Acyl carrier protein from Actinomycetes poses a problem of mixed chemistry. At the site considered here, the nonpolar side chains of L40, V43, V47, L62 and A63 lie among the acidic D38, E44, E50, D51, D59 and D60. A binder has to cover the greasy surface without stranding those carboxylates away from water or a polar partner.

Target sequence: MPNEDILKELKAIVEEVAGVDPEEVTEEKSFVDDLDVDSLSMVEIAVQAEDKFGVKIPDDQLANLKTVGDAVSYIATNK

Starting binder sequence: NNASSEKDKAALKIKMFKIYLKIRRLVGDDENEDRLKEIAKYLHKLAKSIDKIKKASEVLRDALRKVRKTDSPKEKEKILKDILKALKEIEAQ

The two are predicted to dock like this:
């Protein structure tokens, strides 16, 4: 799955879970600092991403995914 | 080191919220929504301390076990009330 398709699906998840406008969700944005995603929403986004993309995101790896681009890269590498 | 401690806290916080999400899935309805939101607010407050995260996780694990054993809406509501009481006690420590 190309990174562009991963980003598109991730935008939909972030919008559903956290109410963030998909146009604001770009690879350089930090979930916490730029998009104001709280800890519960971040965990929920990760769970939905695991299901959508068929990947596993161990808890210690999730803690390292600070930007949207980090998440896209992780998913692309670990599909 | 403070960086290592922050990483450990983040992982424990993630585990705590995953247990909360499992509970929310099993008991979530319009009647329980406000109480579930209040529980989440307390979990965010407790998430600042590794000790309090561990205590909250124990409360949530016990509650999840109880929720899985019942179909009774009244019993599910009582379980959520008990969670909130326990989290308030942890926060006060």
């Amino acid at each position: 799955m190309p990174n562009e398709d991963i980003l598109k699906e991730l935008k939909a998840i972030v919008e559903e879970v956290a109410g963030v406008d998909p146009e604001e969700v770009t690879e350089e944005k930090s979930f916490v600092d730029d998009l104001d995603v709280d800890s519960l929403s971040m965990v929920e986004i990760a769970v939905q991403a695991e299901d959508k993309f068929g990947v596993k995101i161990p808890d210690d790896q999730l803690a390292n995914l600070k930007t949207v681009g980090d998440a896209v890269s992780y998913i692309a590498t670990n599909k | 080191n403070n960086a290592s401690s922050e990483k450990d806290k983040a992982a424990l916080k993630i585990k705590m919220f995953k247990i909360y999400l499992k509970i929310r899935r099993l008991v979530g309805d319009d009647e329980n929504e406000d109480r579930l939101k209040e529980i989440a607010k307390y979990l965010h407050k407790l998430a600042k301390s590794i000790d309090k995260i561990k205590k909250a996780s124990e409360v949530l694990r016990d509650a999840l076990r109880k929720v899985r054993k019942t179909d009774s809406p009244k019993e599910k509501e009582k379980i959520l009330k008990d969670i909130l009481k326990a989290l308030k006690e942890i926060e006060a420590q």

This 93-residue minibinder meets the target mainly through its first helix, with H44 reaching in from the second. Each mutant is made from the current lead, the best design so far, and compared with it. All structures and binding outcomes here are computed predictions, with no affinity measurements behind them.

## Mutant 1: F17S/Y20L

Binder F17 rests on the target's S39, L40 and V43, and binder Y20 also leans on L40. Replacing them with serine and leucine gives a mutant predicted to bind far worse. No reliable bound arrangement emerges. Removing both aromatic rings probably leaves the nonpolar patch poorly covered, though the loss cannot be divided between them.

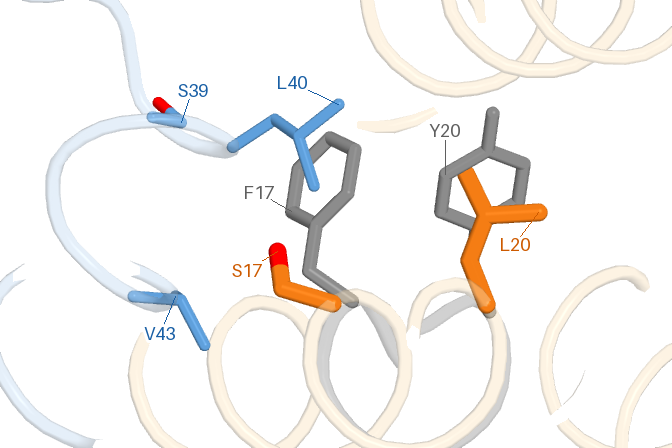
F17S/Y20L laid onto the earlier pose near target S39, L40 and V43, with old side chains gray, new ones orange and target residues blue. In every panel, a dashed line is a polar contact in that particular model; some don't hold up in repeat predictions, and the text doesn't count them.

## Mutant 2: F17A/A40G

F17 now becomes alanine, while binder A40, which grazes target L40 from helix 2, becomes glycine. Predicted binding is again far worse, and the binder's placement is uncertain. A methyl group cannot fill the space of a phenyl ring, and glycine may also loosen the second helix.

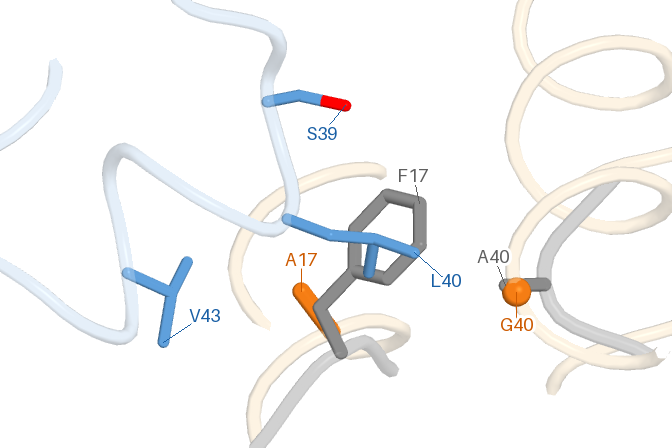
F17A/A40G beside target S39, L40 and V43.

## Mutant 3: K13M/K54L

Binder K13 packs against target S39 and hydrogen-bonds to it, whereas K54, in helix 3, has no lasting contact with the target. With methionine and leucine in their places, the design is predicted to bind better and becomes the current lead.

M13 keeps the packing without the hydrogen bond, and L54 stays clear of the target. An uncharged chain may be easier to bury beside S39, but an indirect contribution from L54 is also possible.

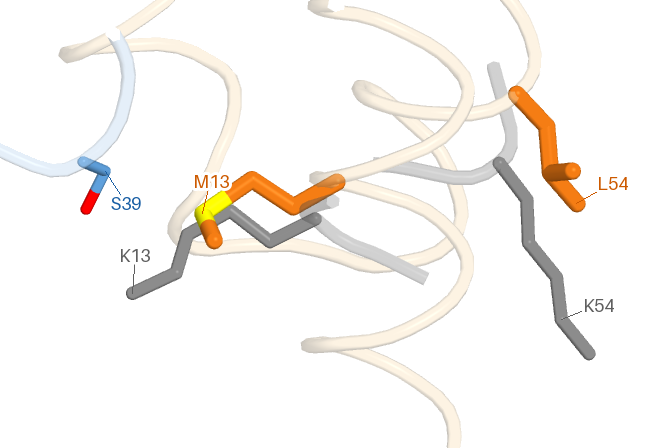
K13M/K54L, shown with target S39.

## Mutant 4: F17M/H44K

This pair alters the binder's F17, on target S39, L40 and V43, and its H44, which in the current lead lies against target D38, S39 and L40. The mutant is predicted to bind worse.

M17 still reaches L40 and V43 but lets go of S39, and K44 trades the histidine's packing for a salt bridge to D38. An exposed ion pair competes with water, so it may not repay the lost surface contact.

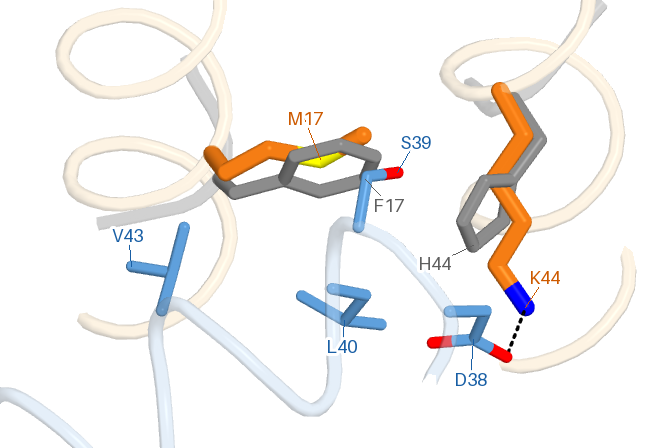
F17M/H44K with target D38, S39, L40 and V43.

## Mutant 5: I14T/A40I

Binder I14 nestles against target V43, D59 and L62, while binder A40 only brushes target L40. Threonine and isoleucine at these positions are predicted to bind far worse, leaving no trustworthy complex to inspect. Threonine preserves the branching of I14 but brings a hydroxyl toward nonpolar neighbors; the bulkier I40 could also crowd its surroundings.

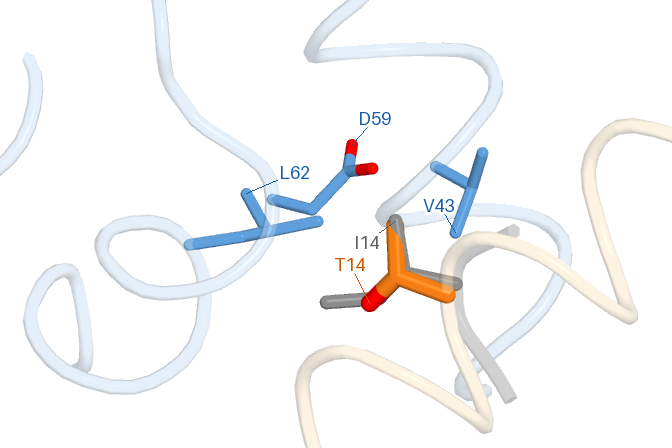
I14T near target V43, D59 and L62.

## Mutant 6: K7N/I14H

Here asparagine replaces binder K7, which skims target D60, and histidine replaces I14 on target V43, D59 and L62. The prediction is for worse binding.

N7 makes no stable contact. H14 retains the old partners, adds A63 and hydrogen-bonds to the backbone of D59, against which binder K18 now packs too. These gains do not explain the decline, which might reflect the cost of burying a polar ring or of removing a positive charge.

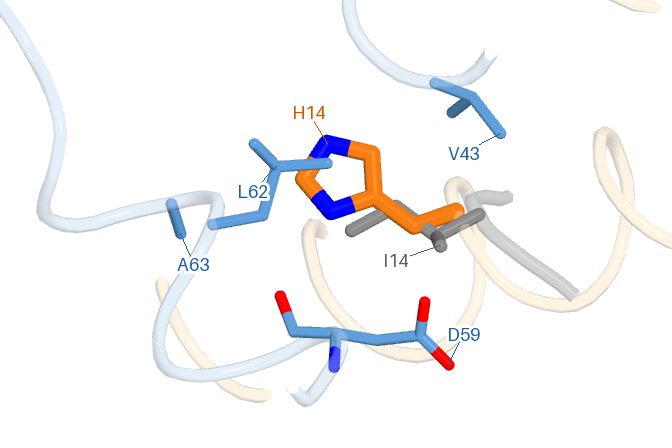
I14H among target V43, D59, L62 and A63.

## Mutant 7: L21V/H44L

Binder L21 spans target L40, V43 and E44, and binder H44 covers target D38, S39 and L40. Changed to valine and leucine, they yield a design expected to bind worse, with no dependable pose. Valine is shorter and less suited to a helix than leucine, which may matter here, although the change at 44 could contribute.

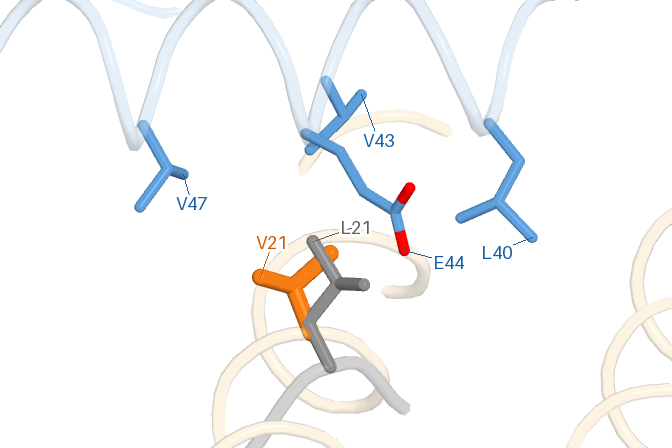
L21V facing target L40, V43, E44 and V47.

## Mutant 8: K7Y/L21F

Aromatic rings replace binder K7, at the fringe of target D60, and L21, on target L40, V43 and E44. This mutant is predicted to bind far worse and finds no convincing position on the target. Phenylalanine is nonpolar like leucine, but its rigid ring may not fit the same space. The role of Y7 is unresolved.

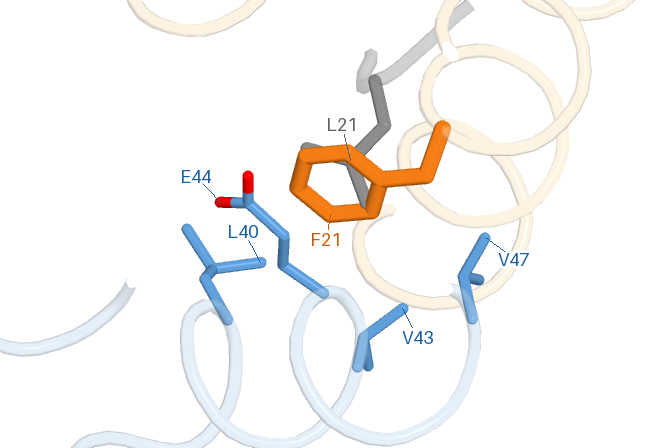
L21F next to target L40, V43, E44 and V47.

## Mutant 9: K18H/L21W

Binder K18 lays its chain on target V43 and forms a salt bridge with D59. It becomes histidine, and L21, on target L40, V43 and E44, grows to tryptophan. Far worse binding is predicted, with the docking left unsettled. Histidine is short and mostly neutral, so it probably gives up the bridge, while tryptophan may hold the helices apart.

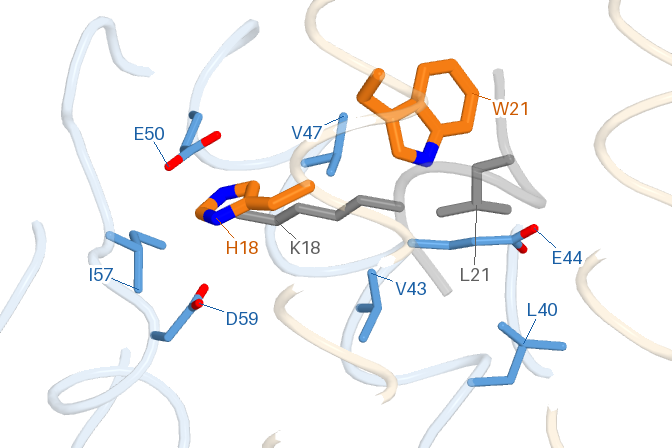
K18H/L21W with target L40, V43, E44, V47, E50, I57 and D59.

## Mutant 10: A11I/F17Y

Binder A11, in marginal contact with target D59, becomes isoleucine, and F17, on target S39, L40 and V43, gains a hydroxyl. The pair is predicted to bind far better, and both mutations enter the current lead.

I11 packs against target D59 and D60, Y17 preserves the ring's contacts, and binder K15 gains a salt bridge to D59. The interface seems to extend around D59 while keeping its aromatic center, though neither mutation can be credited alone.

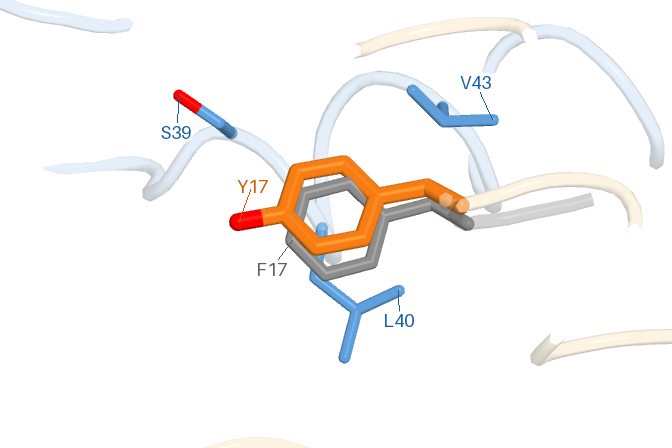
F17Y against target S39, L40 and V43.

## Mutant 11: M13I/I14M

The swap exchanges two binder neighbors: M13, on target S39, and I14, which now contacts target V43, D59, L62 and A63. It is predicted to bind far worse, and no clear binding mode remains. Since the composition is unchanged, shape is the likely issue, with branched and flexible side chains having traded places.

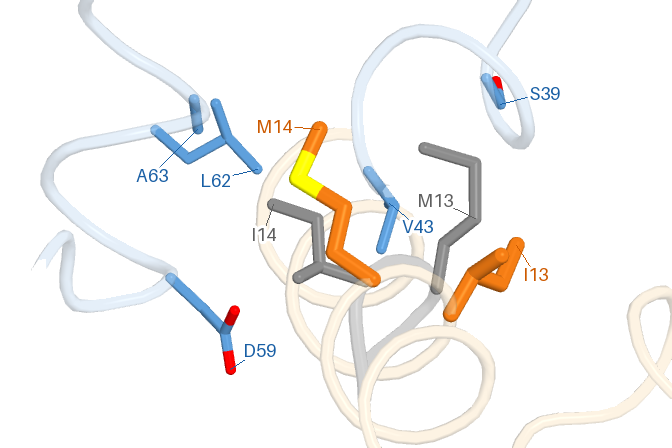
M13I/I14M with target S39, V43, D59, L62 and A63.

## Mutant 12: K15R/Y20Q

Arginine takes over from binder K15, the salt-bridge partner of target D59, and glutamine from Y20, which leans on target L40. Binding is predicted to be far worse.

R15 keeps the bridge and Q20 still touches L40, but binder M13 loses target S39. The contacts change too little to explain so large a drop. Glutamine may simply make a poorer cover for leucine than an aromatic ring does.

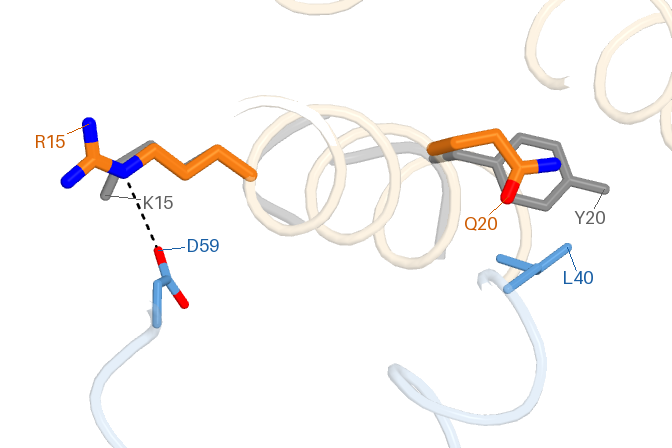
K15R/Y20Q beside target L40 and D59.

## Mutant 13: I14R/A40L

Binder I14, on target V43, D59, L62 and A63, becomes arginine, and binder A40, just reaching target L40, becomes leucine. The resulting design is predicted to bind worse.

The binder shifts. R14 keeps V43 and D59, forms salt bridges with target E50 and D59, and hydrogen-bonds to the I57 backbone, but leaves L62 and A63. The new leucine meets target E44, binder M13 gains target L40 and V43, and binder M16 reaches target L40. Meanwhile, binder I11 loses D60, K15 its bridge and Y17 its contact with S39. The new interactions apparently fail to compensate for those displaced.

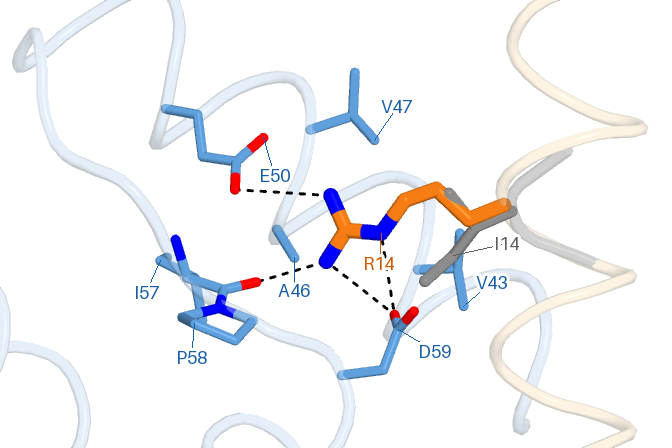
I14R, with the old binder laid onto the new pose, near target V43, A46, V47, E50, I57, P58 and D59.

## Mutant 14: I14L/A40V

Leucine stands in for binder I14 on target V43, D59, L62 and A63, and valine for binder A40 at the edge of target L40. The prediction is far worse binding, without a credible pose. Moving a methyl branch may spoil a close fit at 14, but every larger residue tried at binder position 40 also accompanies a loss, so the causes remain entangled.

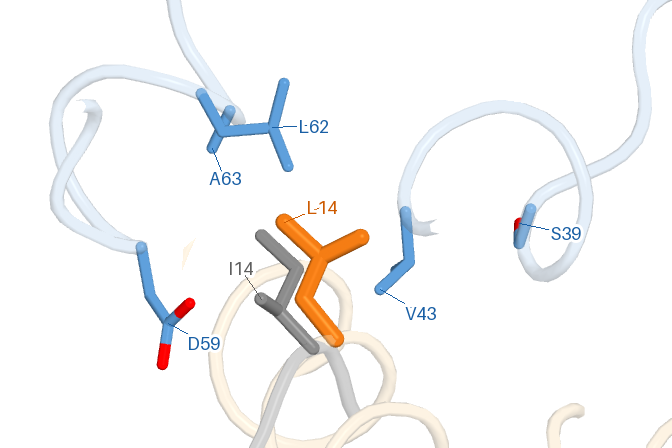
I14L with target S39, V43, D59, L62 and A63.

## Mutant 15: Y17D/K18Q

Aspartate replaces binder Y17 on target S39, L40 and V43, and glutamine replaces K18, which touches target V43 and pairs with D59. This version is expected to bind far worse and cannot be placed with confidence. It removes a ring and a positive charge while presenting a carboxylate to an acidic target, all plausible penalties.

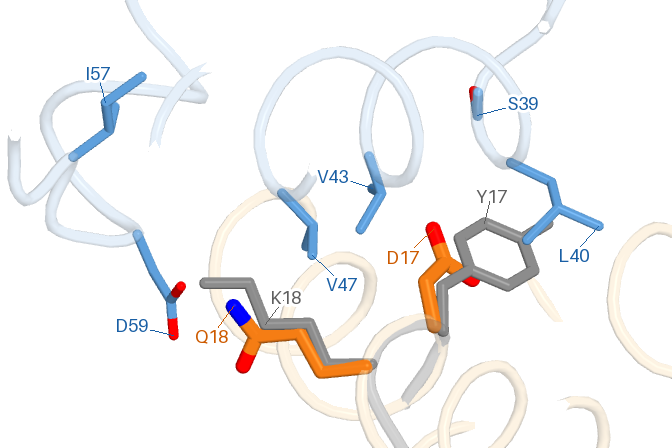
Y17D/K18Q laid onto the earlier pose near target S39, L40, V43, V47, I57 and D59.

## Mutant 16: K18R/H44M

Binder K18, on target V43 and D59, becomes arginine. Binder H44, by now only lightly touching target D38 and L40, becomes methionine. Together they are predicted to bind better and are kept in the current lead.

R18 gives up V43 but bridges target E50 and D59 and hydrogen-bonds to the I57 backbone, despite approaching the positive K56. M44 packs on target D38 and L40. Elsewhere, binder Y17 gains a hydrogen bond to target S39, and binder R25 a salt bridge to D51. Arginine reaches the same polar partners as it does from position 14, but here I14 stays in place, which may help explain the gain.

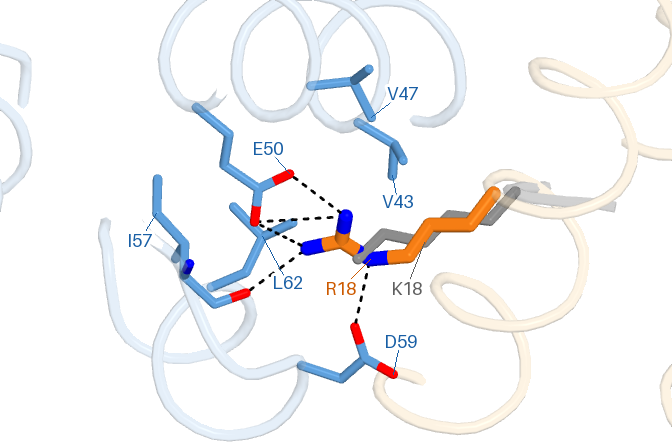
K18R among target V43, V47, E50, I57, D59 and L62.

## Mutant 17: R25K/M44F

Lysine replaces binder R25, paired with target D51, and phenylalanine replaces M44, packed on target D38 and L40. Predicted binding becomes far worse.

K25 holds no persistent contact, and F44 keeps only L40. Lysine probably lacks the reach of arginine, and a stiff ring may follow this edge less closely than methionine.

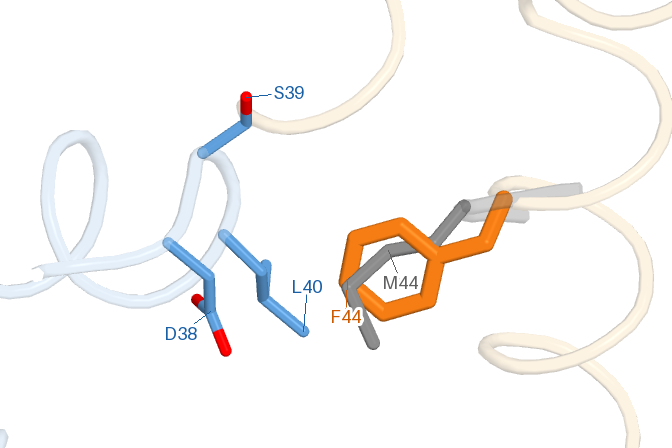
M44F beside target D38, S39 and L40.

## What the target asks of a binder

The best design is mutant 16, which carries A11I/K13M/F17Y/K18R/H44M/K54L. It is predicted to bind far better than the start, through a confidently modelled interface.

Final binder sequence: NNASSEKDKAILMIKMYRIYLKIRRLVGDDENEDRLKEIAKYLMKLAKSIDKILKASEVLRDALRKVRKTDSPKEKEKILKDILKALKEIEAQ

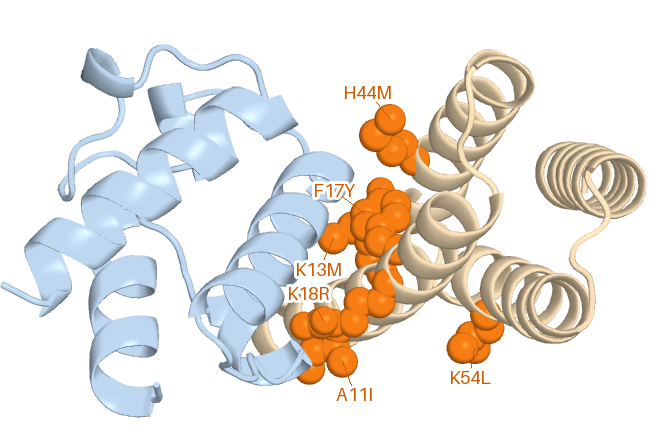
The final complex, with the target pale blue, the binder pale orange and side chains that differ from the start as orange spheres.

The predictions favor a closely fitted nonpolar center on the binder's first helix: isoleucine at 14 against target V43, L62 and A63, an aromatic ring at 17 over S39, L40 and V43, and Y20 and L21 around L40. At the margins, they favor binder I11 against target D59 and D60, and flexible methionines at 13 and 44 beside target S39 and D38, respectively.

Long basic side chains suit the acidic rim in these models. Binder K15 pairs with target D59, R18 with E50 and D59, R24 with E44, and R25 with D51.

Because the mutations come in pairs, individual preferences remain inferences. With that caution, the predictions argue against removing the rings at binder positions 17 and 20, reshaping I14 or L21, replacing A40, or buying a salt bridge at the expense of central packing.